# A helical minibinder against a streptococcal bacteriocin immunity protein

A tyrosine on a loop between helices marked one end of the binding site on this bacteriocin immunity protein from Streptococcus. From there, the site ran across a helical face to a stretch rich in aromatic residues near the C-terminus. All structures and outcomes described here were computational predictions of the interface, not measurements.

Target sequence: MKEHDFILLLEKTMADDEVRKTPECLQMLSDSKKRINQGEPASFVAARLSKSISWYLVTHHYRAPKVIIDFSKSFLDAPAKYRGQISIAFWLSNLFHW

Starting binder, 79 residues: SDELDDYGYVVLQFIEQNIDIAVEALKDSKDEGDKKKVLKLISVKKEMLKDLKKHTGFKEEIDELEGRLDKLEKRVKNR

Backbone model:
Amino acid sequence: MKEHDFILLLEKTMADDEVRKTPECLQMLSDSKKRINQGEPASFVAARLSKSISWYLVTHHYRAPKVIIDFSKSFLDAPAKYRGQISIAFWLSNLFHW
Amino acid sequence: SDELDDYGYVVLQFIEQNIDIAVEALKDSKDEGDKKKVLKLISVKKEMLKDLKKHTGFKEEIDELEGRLDKLEKRVKNR
């Protein structure tokens, strides 16, 4: 997925009424937008967000605003697509922070 | 099918991708200081898969990922 498309979908997802009523979900997306605005590549942000969304689902009985799931589906293969372009040190940093 | 199928699928795919990358990262890492971090990641992913197995029909896929995590754990502990 192109970086522009990820940003548009991220902003659309943040605007969803159900997301705005769900503070933890809104916070994950807001942090992601902040990182993009600070210059972090969208592929790195998507990878970090995938960890946050999967953890949220497991800890919340697999209940989340539907638009979160729809957004997630749009970048399911993003880490695999960019694997050769993303440094291993970056992935270690993103996978080891809990 | 059950209402959890889409949600469970997203979790499964994200866990698999995270495990695959951790395996590749460990091949290149020789830092003994990362051992505790990798063991923590393995522990967390095992708990997520255990919970996912209770709530989805992806049993074969989950068992396969648990096996990958077991192999990774043994490799880390034997380093």

The binder made contact through its first two helices. On helix 1, Y7 and V11 met target L57 and Y62, F14 lay between target S50 and L76, and I21 reached target W91. Helix 2 ran from target F96 past W55 and V58 to Y62, which formed a hydrogen bond with binder D51. Every edit below was made in the binder.

## I21→M and K37→A

This mutant was compared with the starting design, and its predicted binding was judged worse. Binder I21 had rested against target W91 and L95, and binder K37 against target F96. The mutant could not be placed reliably, so no contacts explained the decline.

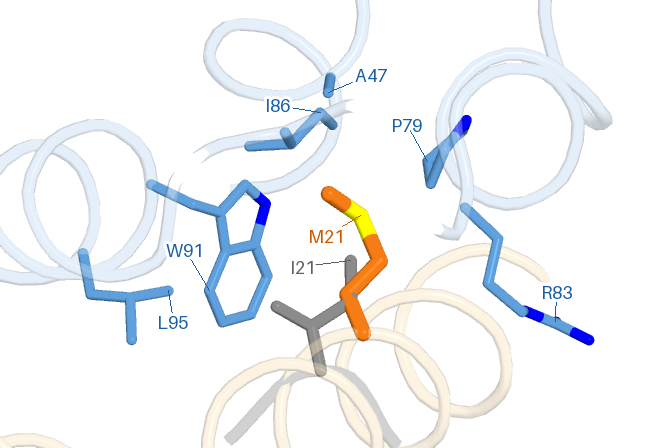
The I21→M edit near target W91 and L95, with the old side chain gray, the new one orange and target residues blue. Each close-up shows one of several predicted models, with close polar atoms joined by dashes; the text counts only contacts that most of the models share.

## Y7→N and F14→Y

Under Y7→N and F14→Y, modelled binding was better, and both edits were carried forward. The smaller N7 stayed against target L57, Y62 and I69, but hydrogen-bonded to the backbone of Y62 instead of A64. Binder Y14 left target I53, S72, F75 and L76, kept S50 and S54, and reached K51 and W98. Its hydroxyl may have suited these more polar neighbours, though neither edit was tested alone.

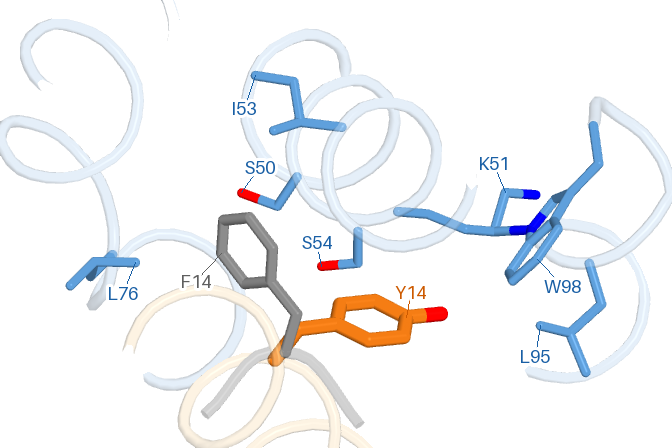
The F14→Y edit with target S50, K51, S54, L76 and W98.

## E24→R

The computed verdict on E24→R was neutral for binding, and the running best stood. Binder E24 had lain against target R83, whereas arginine only grazed R83, G84 and I88. Reversing the charge mattered little, suggesting a peripheral position.

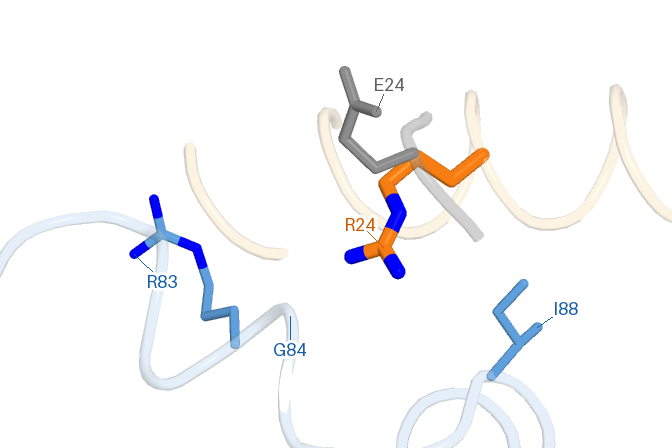
The E24→R edit beside target R83, G84 and I88.

## L4→M, N7→Q, Q17→I and D51→A

The predicted consequence of these edits was greatly weakened binding, and they were dropped. Binder L4 had only brushed target Y62, but N7 and D51 had hydrogen-bonded to it, and binder Q17 to the backbone of target L76 and A80. Isoleucine and alanine side chains cannot form such bonds. With no dependable model of the complex, however, the cause remained open.

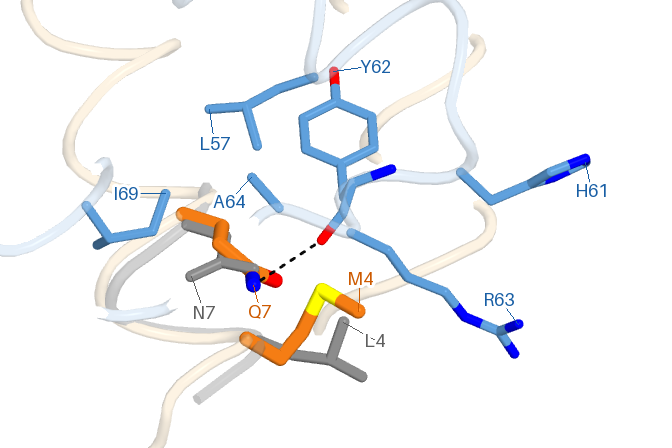
The N7→Q and L4→M edits near target L57, Y62 and I69.

## D6→E and D51→V

Predicted binding by this mutant trailed far behind the running best. Binder E6 kept the salt bridge to target K73 and added one to K66, but approached the like charge of D70. Binder V51 touched target Y62 without the aspartate's hydrogen bond. Either change could have been costly, and neither was kept.

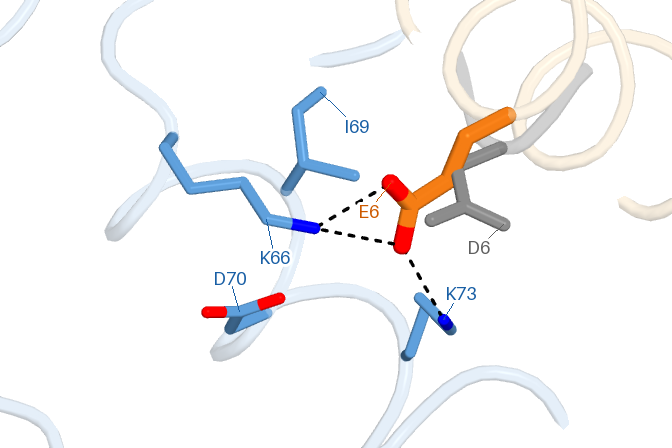
The D6→E edit among target K66, I69, D70 and K73.

## A25→E and D51→S

Against the running best, this mutant was judged worse in modelled binding and was set aside. Binder A25 had sat against target I88, while glutamate merely skimmed R83 and G84. Binder S51 still hydrogen-bonded to target Y62, but the bonds from binder N18 to target W91 disappeared. Lost contact around I88 and W91 may have contributed.

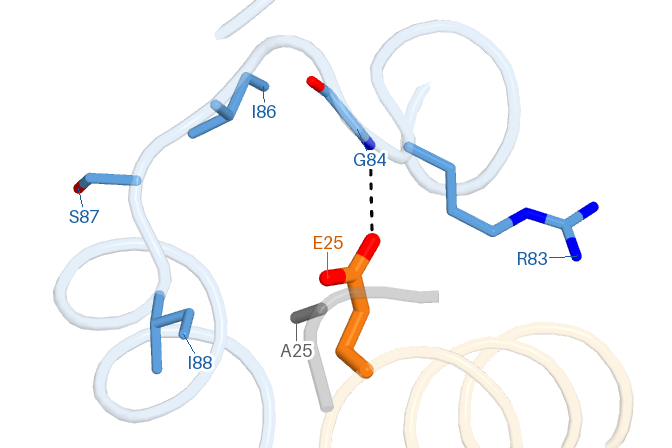
The A25→E edit near target R83, G84 and I88.

## Q17→D and H55→N

Under Q17→D and H55→N, predicted binding was essentially unaffected, and the running best remained. Binder position 17 traded hydrogen bonds to the backbone of target L76 and A80 for a salt bridge with R83. Binder N55 met target Y62 as histidine had. The gains and losses apparently balanced.

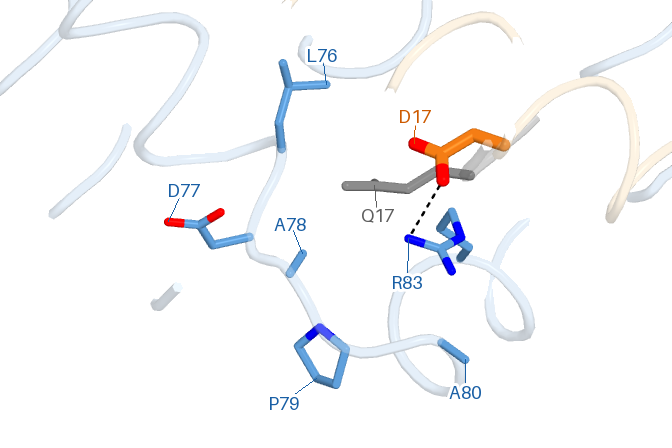
The Q17→D edit with target L76, A80 and R83.

## D51→E

The computed verdict on D51→E was strongly destabilizing for binding, so aspartate stayed. Binder D51 had hydrogen-bonded to target Y62, which glutamate scarcely reached. Binder V11 also lost target V58, and binder N18 its bonds to target W91. Since the charge was unchanged, side-chain length and geometry probably mattered here.

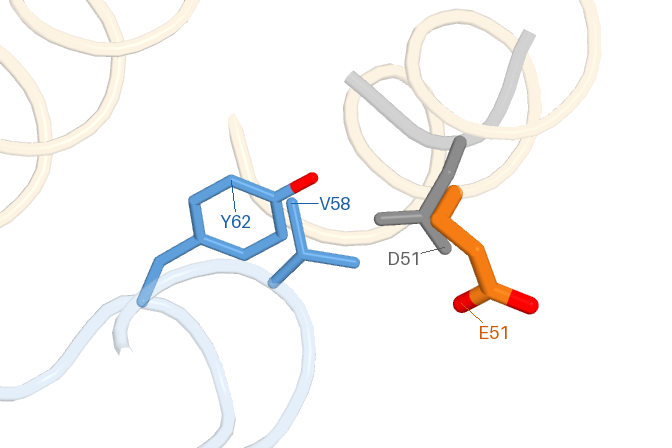
The D51→E edit beside target V58 and Y62.

## L4→I

The predicted consequence of L4→I was strengthened binding, and this mutant became the running best. Leucine had made glancing contact with target Y62, whereas isoleucine settled against it, as did binder D51. Branching nearer the backbone seemed to fit the tyrosine better, outweighing lost contacts such as binder N7 with target L57.

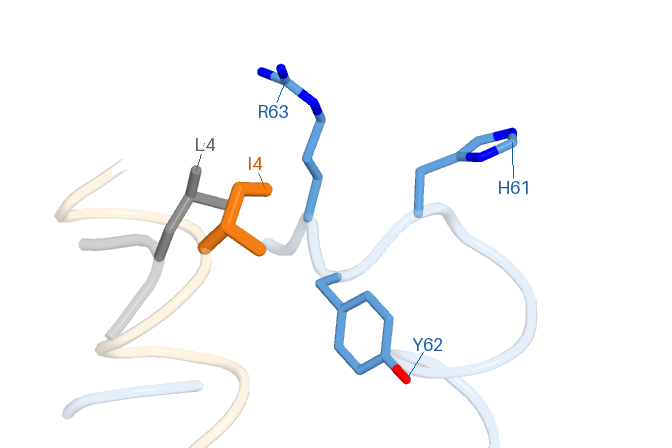
The L4→I edit near target H61, Y62 and R63.

## Q13→L and L41→M

Modelled binding by this mutant surpassed that of the running best, and both edits were retained. Binder L13 met target L76 as glutamine had, now pairing two hydrophobic side chains. Binder M41 kept target W91 but released L92 and H97. The binder shifted, bringing its V10 against target I69, S72 and K73. This reseating may have helped, but could not be assigned to either edit.

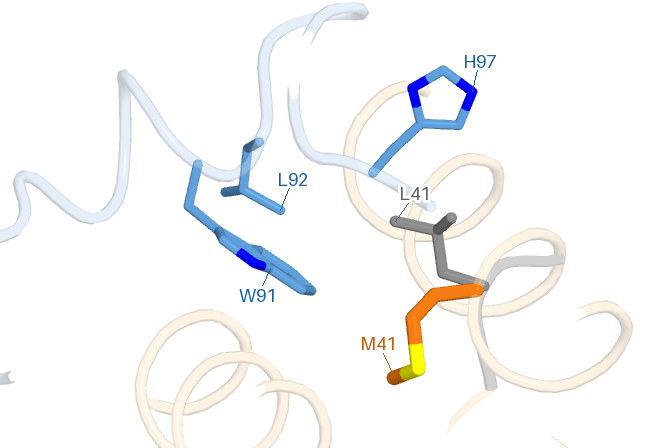
The L41→M edit with target W91, L92 and H97.

## E3→D, N7→A, G8→T and K37→F

This mutant was judged far worse than the running best in predicted binding and was discarded. Binder positions 3 and 8 remained marginal contacts. Binder A7 touched target L57 and Y62 but lacked the hydrogen bond to the Y62 backbone. Binder F37 met target F96 at the expense of lysine's bond to the L92 backbone, and binder I4 lost target Y62. A looser hold on that loop was one plausible cause.

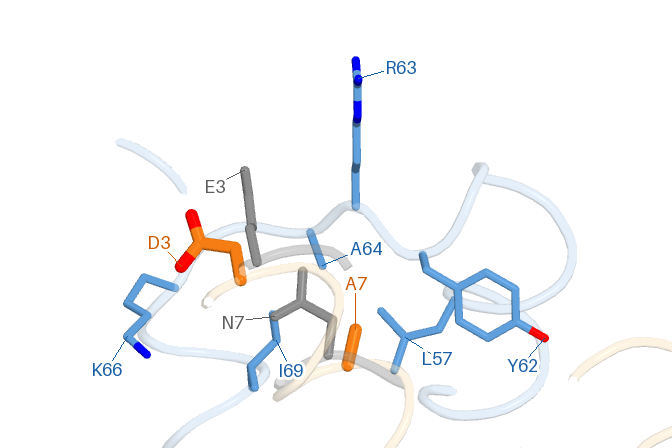
The N7→A and E3→D edits near target L57, Y62, R63 and I69.

## Y14→L and D51→N

Under Y14→L and D51→N, computed binding was much worse, and neither edit survived. Binder L14 kept target S54 but exchanged S50 and K51 for L76. Binder N51 preserved the hydrogen bond to target Y62 and touched V58. The binder moved, breaking its D6 salt bridge with target K73. Keeping the Y62 bond was evidently not enough in this combination.

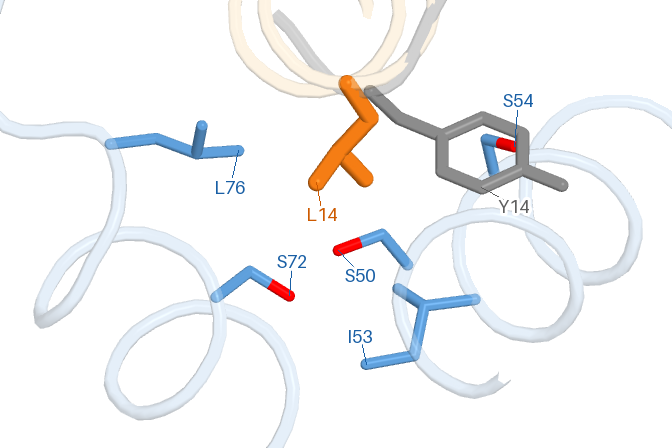
The Y14→L edit near target S50, S54 and L76, with the old binder overlaid on the new pose.

## I21→M, K37→A, V38→I and L52→V

The predicted verdict was stabilizing for binding, and all these edits were carried forward. Binder M21 extended beyond target W91 to I86 and I88. Binder A37 gave up the hydrogen bond to target L92, while the larger I38 closed against that leucine. Binder V52 preserved its contact and backbone hydrogen bond with target Y62. Fuller hydrophobic coverage was a likely explanation. I21→M and K37→A had fared poorly in the starting design, so their effect apparently depended on the surrounding sequence.

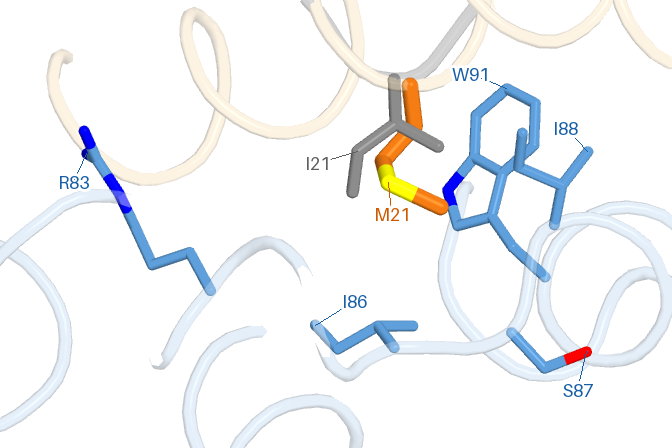
The I21→M edit with target I86, I88 and W91.

## M21→K and D34→R

The modelled consequence of these edits was preserved binding, leaving the running best in place. Binder K21 retained methionine's neighbours and added hydrogen bonds to the backbone of target R83 and I86. Its long aliphatic stem could presumably stand in for methionine. Binder R34, however, loosened the contact with target L92, and binder I38 lost it, perhaps offsetting any gain.

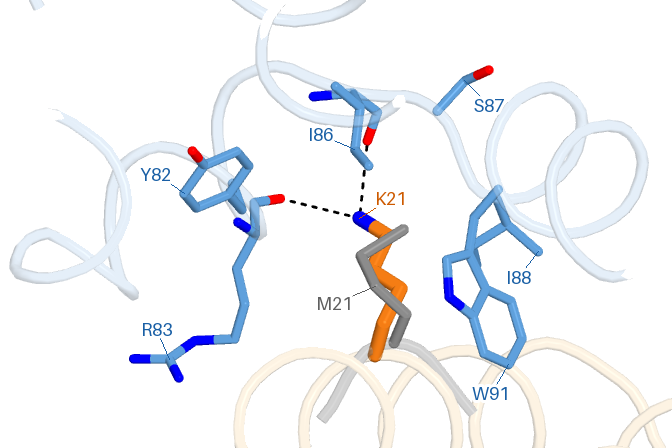
The M21→K edit among target R83, I86, I88 and W91.

## Y14→I

Predicted binding by the Y14→I mutant trailed that of the running best, so tyrosine stayed. By now, binder Y14 touched target S50, K51 and S54 and hydrogen-bonded to the F96 backbone. Isoleucine kept both serines and gained L76, but lost K51 and the bond. Tyrosine's reach and hydroxyl seemed more useful than added contact with leucine.

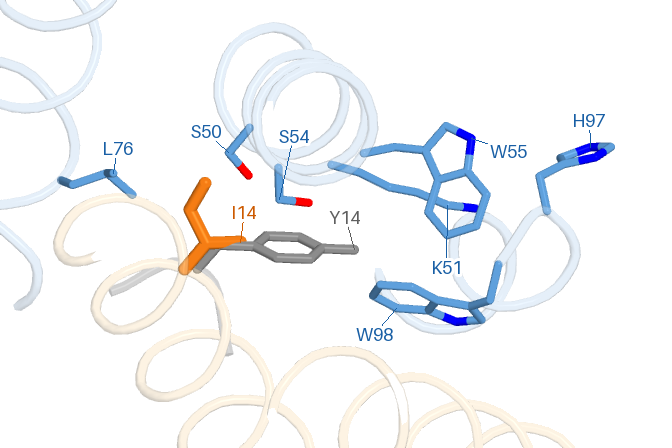
The Y14→I edit near target S50, K51, S54 and L76.

## Y14→I and V52→I

This mutant was judged far worse than the running best in computed binding and was not adopted. Binder I14 again traded target K51 and F96 for L76. Binder I52 kept valine's interactions with target Y62, while binder V11 lost target V58. The steeper decline than with Y14→I alone suggested an added cost from V52→I, which its own contacts did not explain.

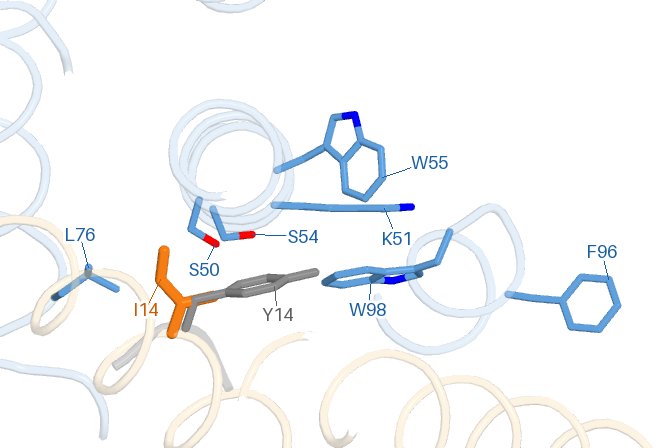
The Y14→I edit with target S50, K51, S54, L76 and F96.

## G8→Y and L13→Q

Under G8→Y and L13→Q, predicted binding was worse, and the running best stood. Binder Y8 gained firm contact with target Y62, but binder I4 lost it. Binder Q13 only brushed target L76, where leucine had rested, and binder V10 left target I69 and K73. Competition for Y62 or weaker hydrophobic pairing could have been responsible.

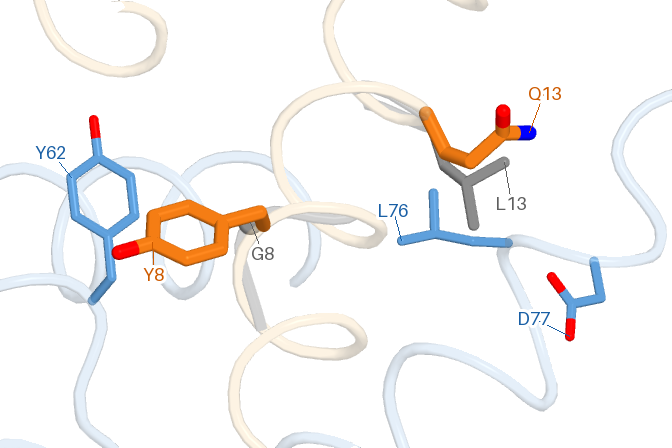
The L13→Q and G8→Y edits with target Y62, L76 and D77.

## Y14→H

The computed verdict on Y14→H was destabilizing for binding, and the edit was dropped. Histidine hydrogen-bonded to target S50 and S72 and touched F75 and L76, but gave up K51, S54 and the F96 backbone. Binder N18 and M41 also lost interactions with target W91. Like leucine and isoleucine, histidine was probably too short to bridge toward the target's C-terminal loop.

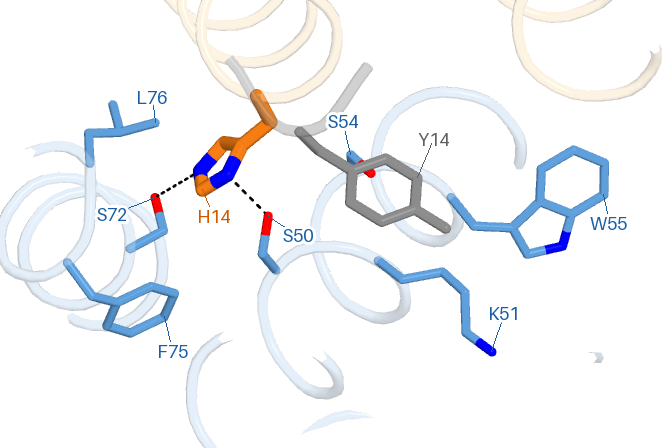
The Y14→H edit among target S50, S72, F75 and L76.

## What the target wanted from a binder

The best design overall carried L4→I, Y7→N, Q13→L, F14→Y, I21→M, K37→A, V38→I, L41→M and L52→V. Its interface was modelled with confidence, and its predicted binding was far better than at the start.

Final binder: SDEIDDNGYVVLLYIEQNIDMAVEALKDSKDEGDKKAILKMISVKKEMLKDVKKHTGFKEEIDELEGRLDKLEKRVKNR

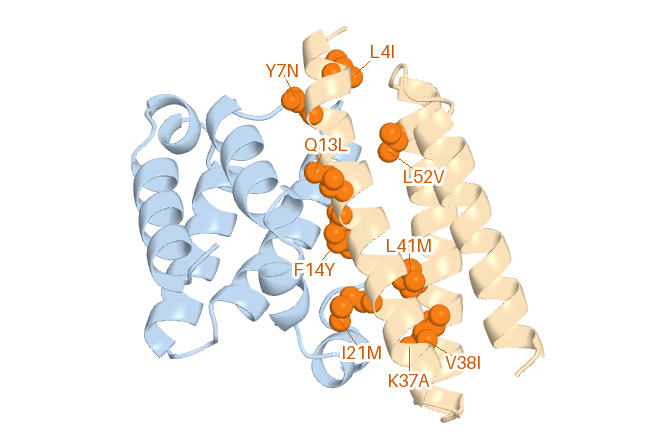
The final complex, with the target pale blue, the binder pale orange and the side chains that differ from the start as orange spheres.

Around target Y62, the predictions favored a branched isoleucine at binder position 4 and short hydrogen-bonding side chains at N7 and D51, with V52 and H55 alongside. Across the helical face, they favored tyrosine at binder position 14, reaching the target F96 backbone. Binder V10, V11, L13 and M48 supplied hydrophobic contacts there, and D6 paired with target K73.

Near target I88, W91 and L92, the favored design placed a long, flexible side chain at binder position 21, a hydrogen-bonding N18, and hydrophobic I38 and M41. Evidence for most of these came from grouped edits or contacts alone. Binder position 24, and positions 17 and 55 together, tolerated the changes tried.

The predictions argued most clearly against shortening binder Y14 or replacing binder D51. Every mutant that did either fared worse, including those that kept a similar charge or formed new hydrogen bonds.